Designing a nanobody against the MICA Ig-like domain

The target is the Ig-like C1-type domain of human MHC class I polypeptide-related sequence A (MICA).

Target sequence: PMVNVTRSEASEGNITVTCRASGFYPWNITLSWRQDGVSLSHDTQQWGDVLPDGNGTYQTWVATRICQGEEQRFTCYMEHSGNHSTHPVP

Starting nanobody, numbered sequentially rather than by an antibody scheme: QVQLVESGGGLVQPGGSLRLSCAASGFTFSDYIMTWVRQAPGKGPEWIADISSNTPRFRDDSTKGRFTISRDNAKNTLYLQMTSLKPEDTALYYCTAVDEEKAGEPDRTSYRGPGTQVTVSS

The predicted pose of the binder on its target:
């Protein structure tokens, strides 16, 4: 899968970080945010539906809010078909 | 504002037929890849077929030969003709739209409708 991380403009000292995965098949994927290597709780994250990406594969996303200046503590974890990767906030 | 609204679902006996429609607005319909997806309770989404400006494409053999995807760009409408329906075809059916120029890009916007229920049961 291709993974891309983006960040929003800051608002009241917080930013939204969004991790997007695409080009994966089958639909089963783990995509989640980790802080200091530990997965965030489910209720602090928002997931998008797993939807077709237009190339015969799927796409999805996961987002969370973090404090501006703490970006280095956060990584997006992706696991698909026995493979995994981690992606820092740019 | 983008809207996708499906219709045509319902209860049908095995071996029956249904024609689903997806009415689209709020974007240039002919520029989008349109996809039919189904999702049964407790299962993941299964894309069935998509159609670009030029070519329909089917994922594989579970619906092969029984379903036909088409579009009418003048009416901004996507269709799925289903025949020889089986109980395993029971699911929520919904359409999705992705801008053809942005297909494959990681940050593309994808739209989906609320879906129409198809139930195949005697």
């Amino acid at each position: 899968p291709m993974v891309n991380v983006t960040r929003s403009e800051a608002s009241e000292g917080n930013i939204t970080v969004t991790c997007r995965a695409s080009g994966f098949y089958p639909w089963n994927i783990t995509l989640s945010w980790r802080q200091d290597g530990v997965s965030l709780s489910h209720d602090t994250q928002q997931w998008g539906d797993v939807l077709p990406d237009g190339n015969g594969t799927y796409q999805t996303w996961v987002a969370t809010r973090i404090c501006q200046g703490e970006e280095q503590r956060f990584t997006c974890y992706m696991e698909h078909s026995g493979n995994h990767s981690t992606h820092p906030v740019p | 504002q983008v809207q996708l609204v499906e219709s045509g679902g319902g209860l049908v006996q095995p071996g029956g037929s249904l024609r689903l429609s997806c009415a689209a607005s709020g974007f240039t319909f002919s520029d989008y890849i349109m996809t039919w997806v189904r999702q049964a309770p407790g299962k993941g989404p299964e894309w069935i077929a998509d159609i670009s400006s030029n070519t329909p494409r089917f994922r594989d053999d579970s619906t092969k030969g029984r379903f036909t995807i088409s579009r009418d760009n003048a009416k901004n409408t996507l269709y799925l003709q289903m025949t020889s329906l089986k109980p395993e075809d029971t699911a929520l059916y919904y359409c999705t739209a992705v801008d053809e120029e942005k297909a494959g890009e990681p940050d593309r916007t994808s739209y989906r409708g609320p879906g129409t229920q198809v139930t195949v049961s005697s």

All structures and binding effects described here are computed predictions, not measurements.

1. Q: What does G104F+D107G, in CDR3, do to the starting design? A: Predicted binding is about the same, so the start remains the working design. Binder G104 grazes target N55, whereas F104 finds no lasting partner, and position 107 only brushes target R20 either way. Binder R112 loses its salt bridge to target D49, which suggests that this pairing is dispensable.

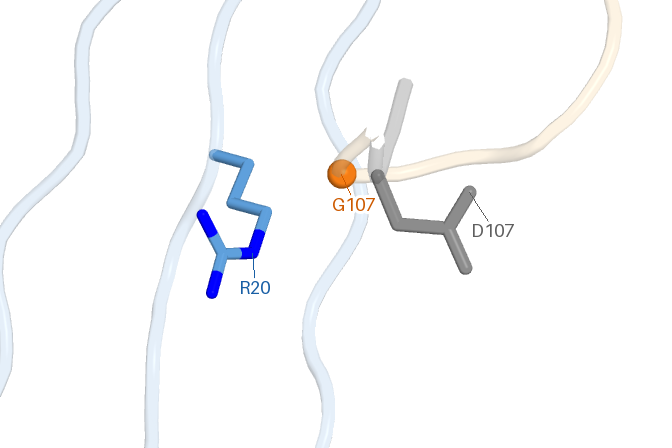
D107G near target R20, with the old side chain gray, the new one orange and target residues blue. These views use one predicted model apiece and draw its polar contacts as dashes; the text goes by what most predictions agree on, which may be fewer bonds.

2. Q: How does T35Y+R57Y, spanning CDR1 and CDR2, fare? A: This candidate is a far poorer predicted binder, with no reliable placement on the target. In the working design, T35 rests against target P52 and R57 hydrogen-bonds to the backbone of target G54. Tyrosine rings may crowd the first contact or break the second.

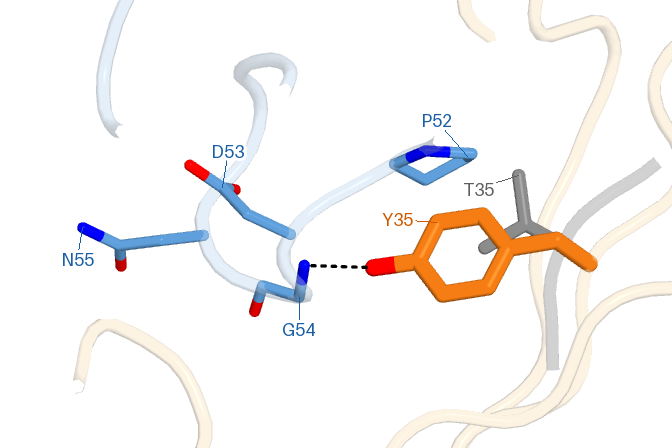
T35Y beside target P52, D53, G54 and N55.

3. Q: What follows from V98E in CDR3? A: It is a far poorer predicted binder. Binder V98 packs against target D53, so glutamate would plausibly bring like charges together. The new complex is too uncertain to confirm this.

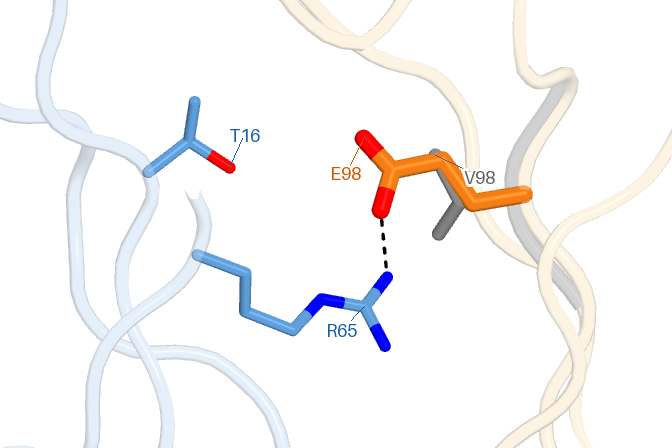
V98E with target T16 and R65, the old binder overlaid on the new pose.

4. Q: Does T109S, which removes a methyl group in CDR3, matter? A: The candidate is a better predicted binder and becomes the working design. Neither residue keeps a contact with the target, but the surrounding loop gains some. The backbone of binder G104 now hydrogen-bonds to target S22 and to the backbone of target D53, and binder P106 meets target M2. The smaller side chain may let CDR3 settle closer.

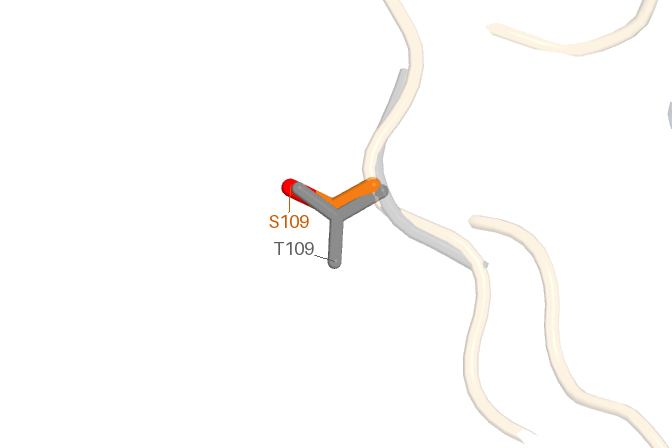
T109S, with no target residue near enough to draw.

5. Q: What about V98R+R108D, both in CDR3? A: The pair makes a much poorer predicted binder that docks without confidence. Beforehand, binder V98 lies against target D53, and binder R108 skims target R20 and Q59. Arginine might seem to complement D53, but the site may prefer a compact, uncharged neighbor. The new aspartate could also be responsible.

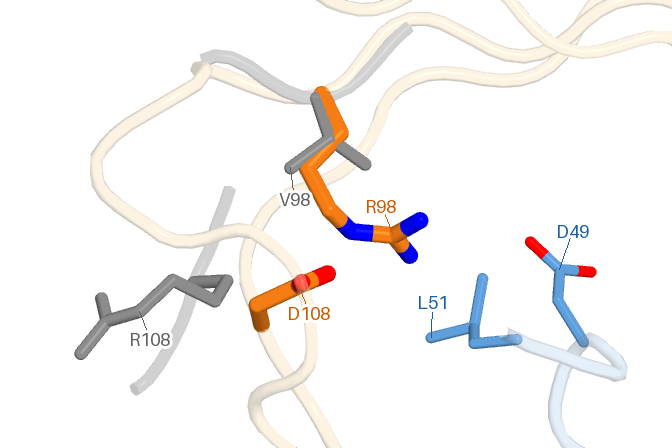
V98R+R108D with target D49 and L51, the old binder overlaid on the new pose.

6. Q: How does R57H in CDR2 compare with the working design? A: It is a far poorer predicted binder, and its position on the target is unresolved. Histidine can donate a hydrogen bond, but probably lacks the reach that takes arginine to the backbone of target G54.

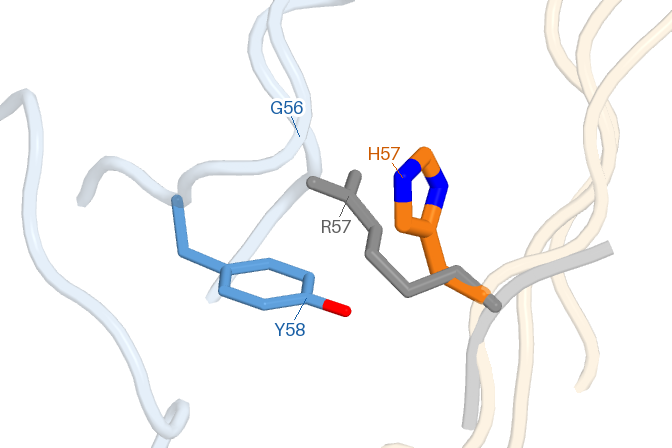
R57H with target G56 and Y58, the old binder overlaid on the new pose.

7. Q: What does F58Y do by adding a hydroxyl in the binder's CDR2? A: The result is a far poorer predicted binder with no dependable pose. Binder F58 has no persistent target contact, so the contacts leave this loss unexplained.

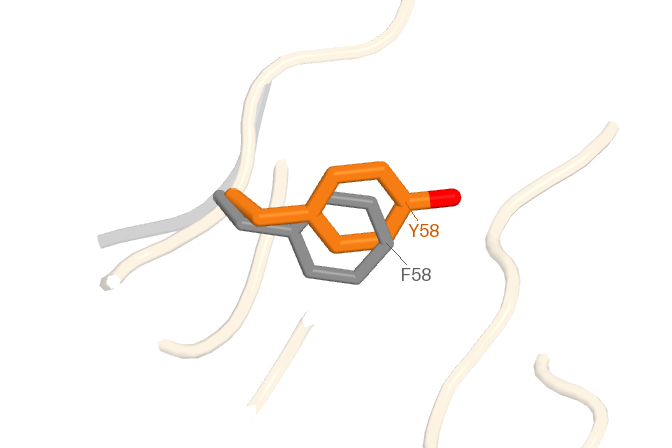
Binder F58Y, the old binder overlaid on the new pose, with no target residue in range.

8. Q: Where does R57S+R59M in CDR2 lead? A: This is a much poorer predicted binder, and it cannot be placed reliably. The changes remove the arginine that bonds to the backbone of target G54 and the one that lies against target Y25. Either loss could matter, and this candidate cannot separate them.

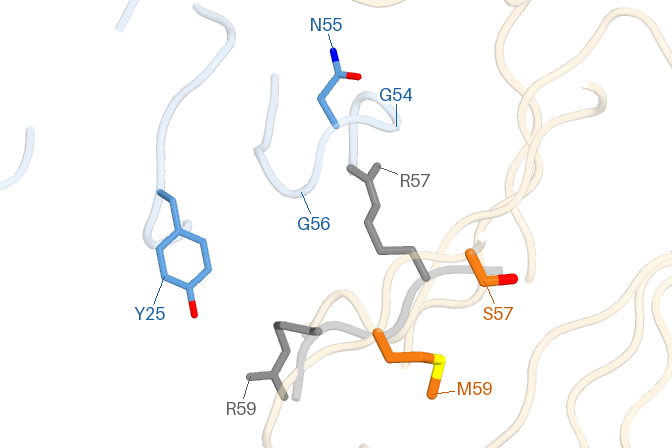
R57S+R59M near target Y25, G54, N55 and G56.

9. Q: What is the effect of E105S+R108S in CDR3? A: The candidate is a better predicted binder, and both changes enter the working design. Position 105 stays at the fringe of target S22 and Q59. Where binder R108 only skims target R20 and Q59, S108 hydrogen-bonds to Q59. Binder S110 also gains packing and a backbone hydrogen bond with target Q59, and bonds to the backbone of target P52. Short polar side chains seem to allow a closer fit, though neither change can take sole credit.

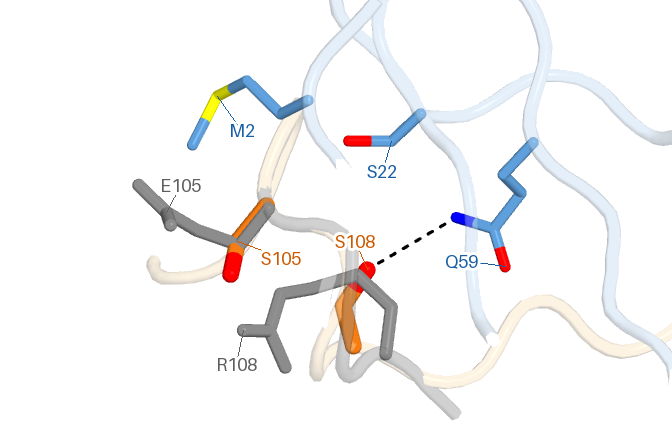
E105S+R108S beside target M2, S22 and Q59.

10. Q: How does S108V+S110Y in CDR3 turn out? A: It is a far poorer predicted binder, without a trustworthy pose. Valine lacks the hydroxyl that binder S108 offers target Q59, and tyrosine may be too large for the place S110 occupies by target L51, P52 and Q59.

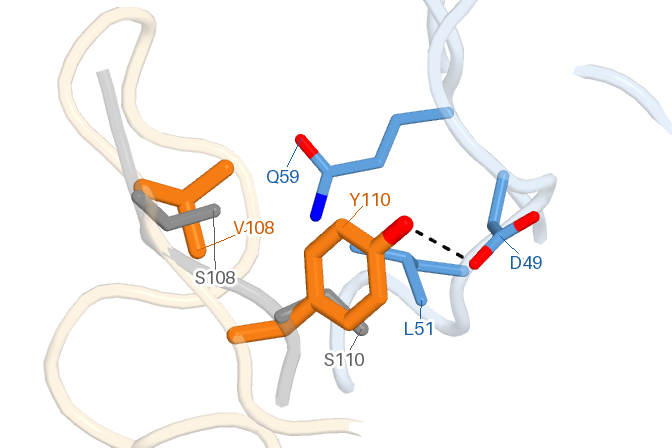
S108V+S110Y with target D49, L51 and Q59, the old binder overlaid on the new pose.

11. Q: What happens with R59W in CDR2? A: A far poorer predicted binder results. Binder R59 lies against target Y25, whereas tryptophan sits on target G56. The framework contacts shift too: binder P45 loses its packing with target V50 and its backbone hydrogen bond to target Y58, and binder W47 loses its bond to the backbone of target G56. New contacts from W47 to target P52, T57 and Y58 apparently fail to compensate.

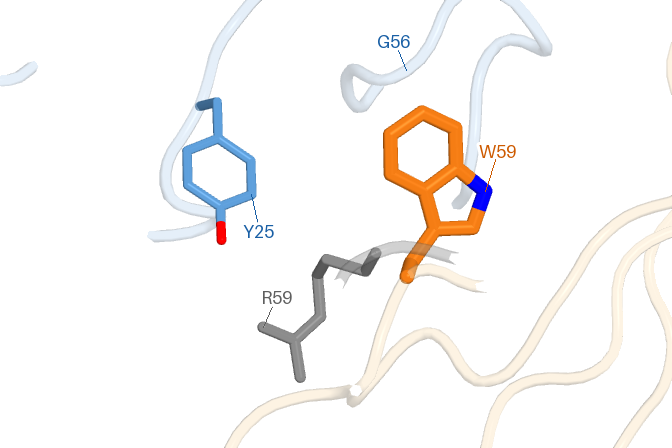
R59W near target Y25 and G56.

12. Q: What comes of N54S+T55G in CDR2? A: The candidate is a slightly better predicted binder and becomes the working design. Neither binder position holds on to the target before or after, so the contacts offer no explanation. Glycine may ease a turn in the loop.

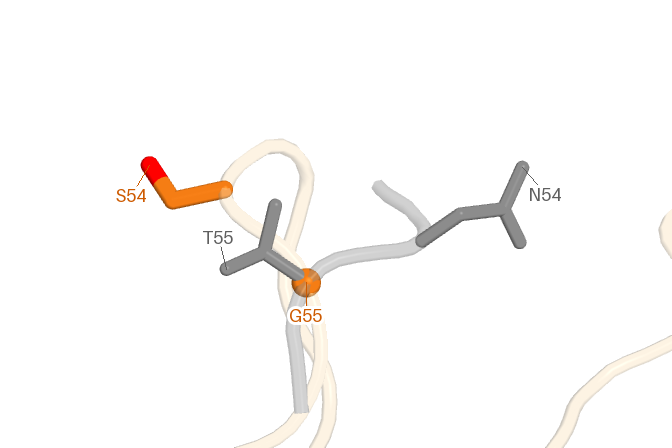
N54S+T55G, the old binder overlaid on the new pose, with no target residue in range.

13. Q: How does T35W+D107N, in CDR1 and CDR3, perform? A: It is a much poorer predicted binder with uncertain docking. In the working design, T35 touches target P52 and D107 now hydrogen-bonds to target N4. Asparagine could in principle keep that bond, which makes tryptophan's bulk the likelier cause, though it is not tested alone.

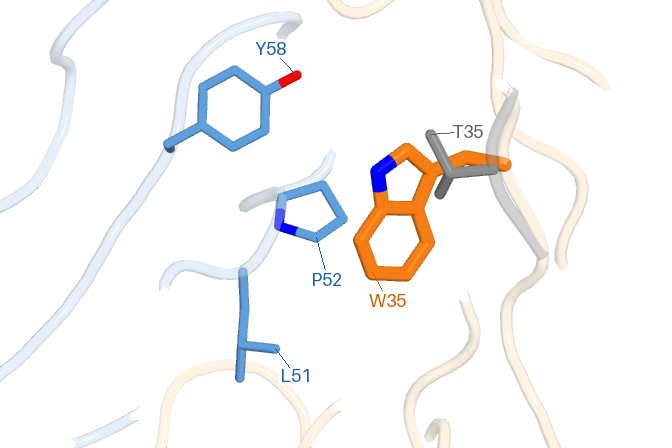
T35W with target L51, P52 and Y58, the old binder overlaid on the new pose.

14. Q: What does R57S in CDR2 do by itself? A: This is a poorer predicted binder. Serine loses arginine's bond to the backbone of target G54, presumably because it is too short. Binder W47 leaves target G56 and picks up target P52, while binder S110 loses its backbone bond to target Q59. A new bond from binder R59 to the backbone of target G56 appears insufficient to offset this.

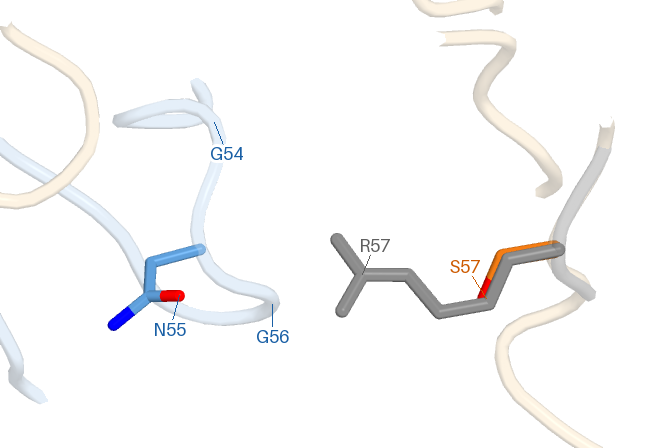
R57S beside target G54, N55 and G56.

15. Q: What if G55T restores the binder's original threonine in CDR2? A: The candidate is a poorer predicted binder, so G55 stays. Neither residue steadily engages the target. Elsewhere, binder S110 trades its packing and backbone bond with target Q59 for a side-chain bond, and binder Y94 meets target L51. The reversal isolates a benefit from glycine, probably through loop shape.

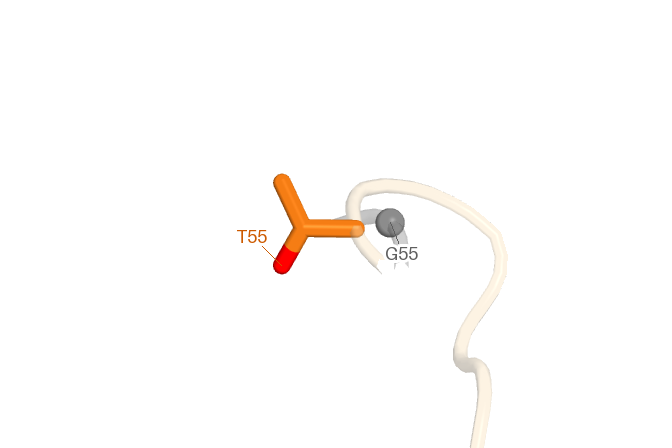
G55T, with no target residue near enough to draw.

16. Q: What is the outcome of V98Y+G104K in CDR3? A: It is a far poorer predicted binder that finds no convincing pose. Tyrosine may crowd target D53 where valine fits, and lysine may disturb the backbone bonds from binder G104 to target S22 and D53. Candidate 1 tolerates phenylalanine at 104, but in a design lacking those bonds, so the blame remains open.

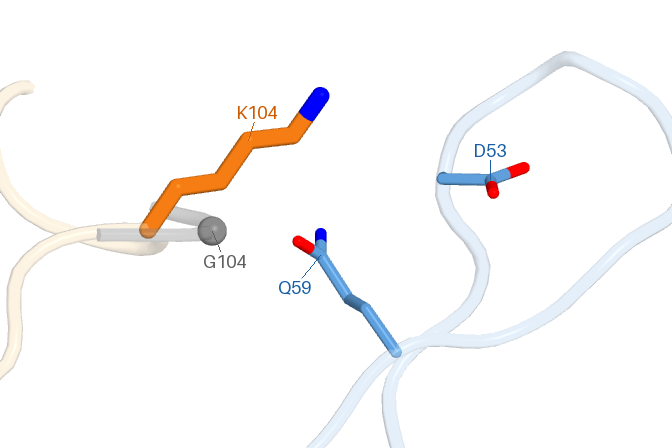
G104K with target D53 and Q59, the old binder overlaid on the new pose.

17. Q: How does S105E+D107G in CDR3 compare? A: This is a far poorer predicted binder, with no reliable placement. Glycine removes the side chain that bonds to target N4, and glutamate returns bulk and charge where serine brushes target S22 and Q59. Both residues are tolerated in earlier designs, so the cost probably depends on the rest of the loop.

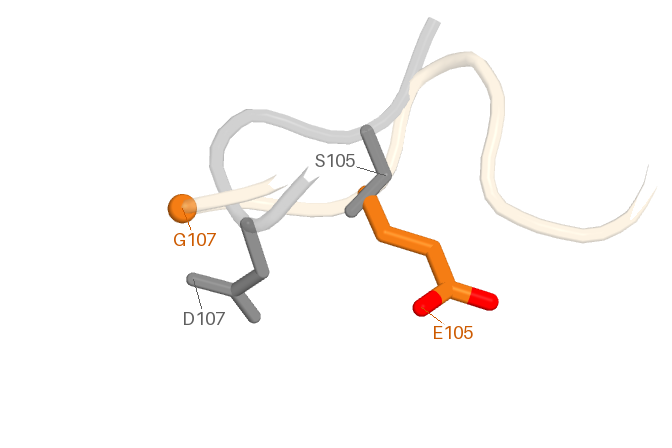
S105E+D107G, the old binder overlaid on the new pose, with no target residue in range.

The best design overall is candidate 12, which carries N54S+T55G+E105S+R108S+T109S. It is a far better predicted binder than the start, and its interface is modelled with confidence.

Final sequence: QVQLVESGGGLVQPGGSLRLSCAASGFTFSDYIMTWVRQAPGKGPEWIADISSSGPRFRDDSTKGRFTISRDNAKNTLYLQMTSLKPEDTALYYCTAVDEEKAGSPDSSSYRGPGTQVTVSS

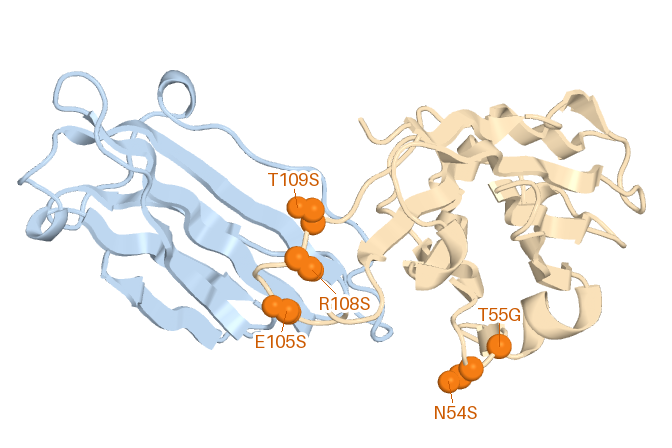
The final complex, with the target pale blue, the binder pale orange and side chains that differ from the start as orange spheres.

The predictions favor a binder that fits closely around the target loop from V50 to G56. Compact binder side chains cover it: T35, V37 and T96 on target P52, V98 on target D53, and I33 and A103 on target G54. In the binder's framework, P45 and W47 hold target Y58 and nearby residues, and R112 rests on target L51. CDR2 does best with long arginines, R57 reaching the backbone of target G54 and R59 lying against target Y25.

In CDR3, the predictions favor small residues, many able to hydrogen-bond: G104 for target S22 and D53, D107 for target N4, and S108 and S110 for target Q59, with P106 packed across target M2, N4, R20 and S22. Binder G55, F58 and S109 are preferred despite making no steady contact. The predictions argue against replacing R57 or R59, or placing an acid at binder position 98. Less certainly, since the evidence comes from paired changes, they also discourage bulky side chains at binder positions 35, 98 and 110.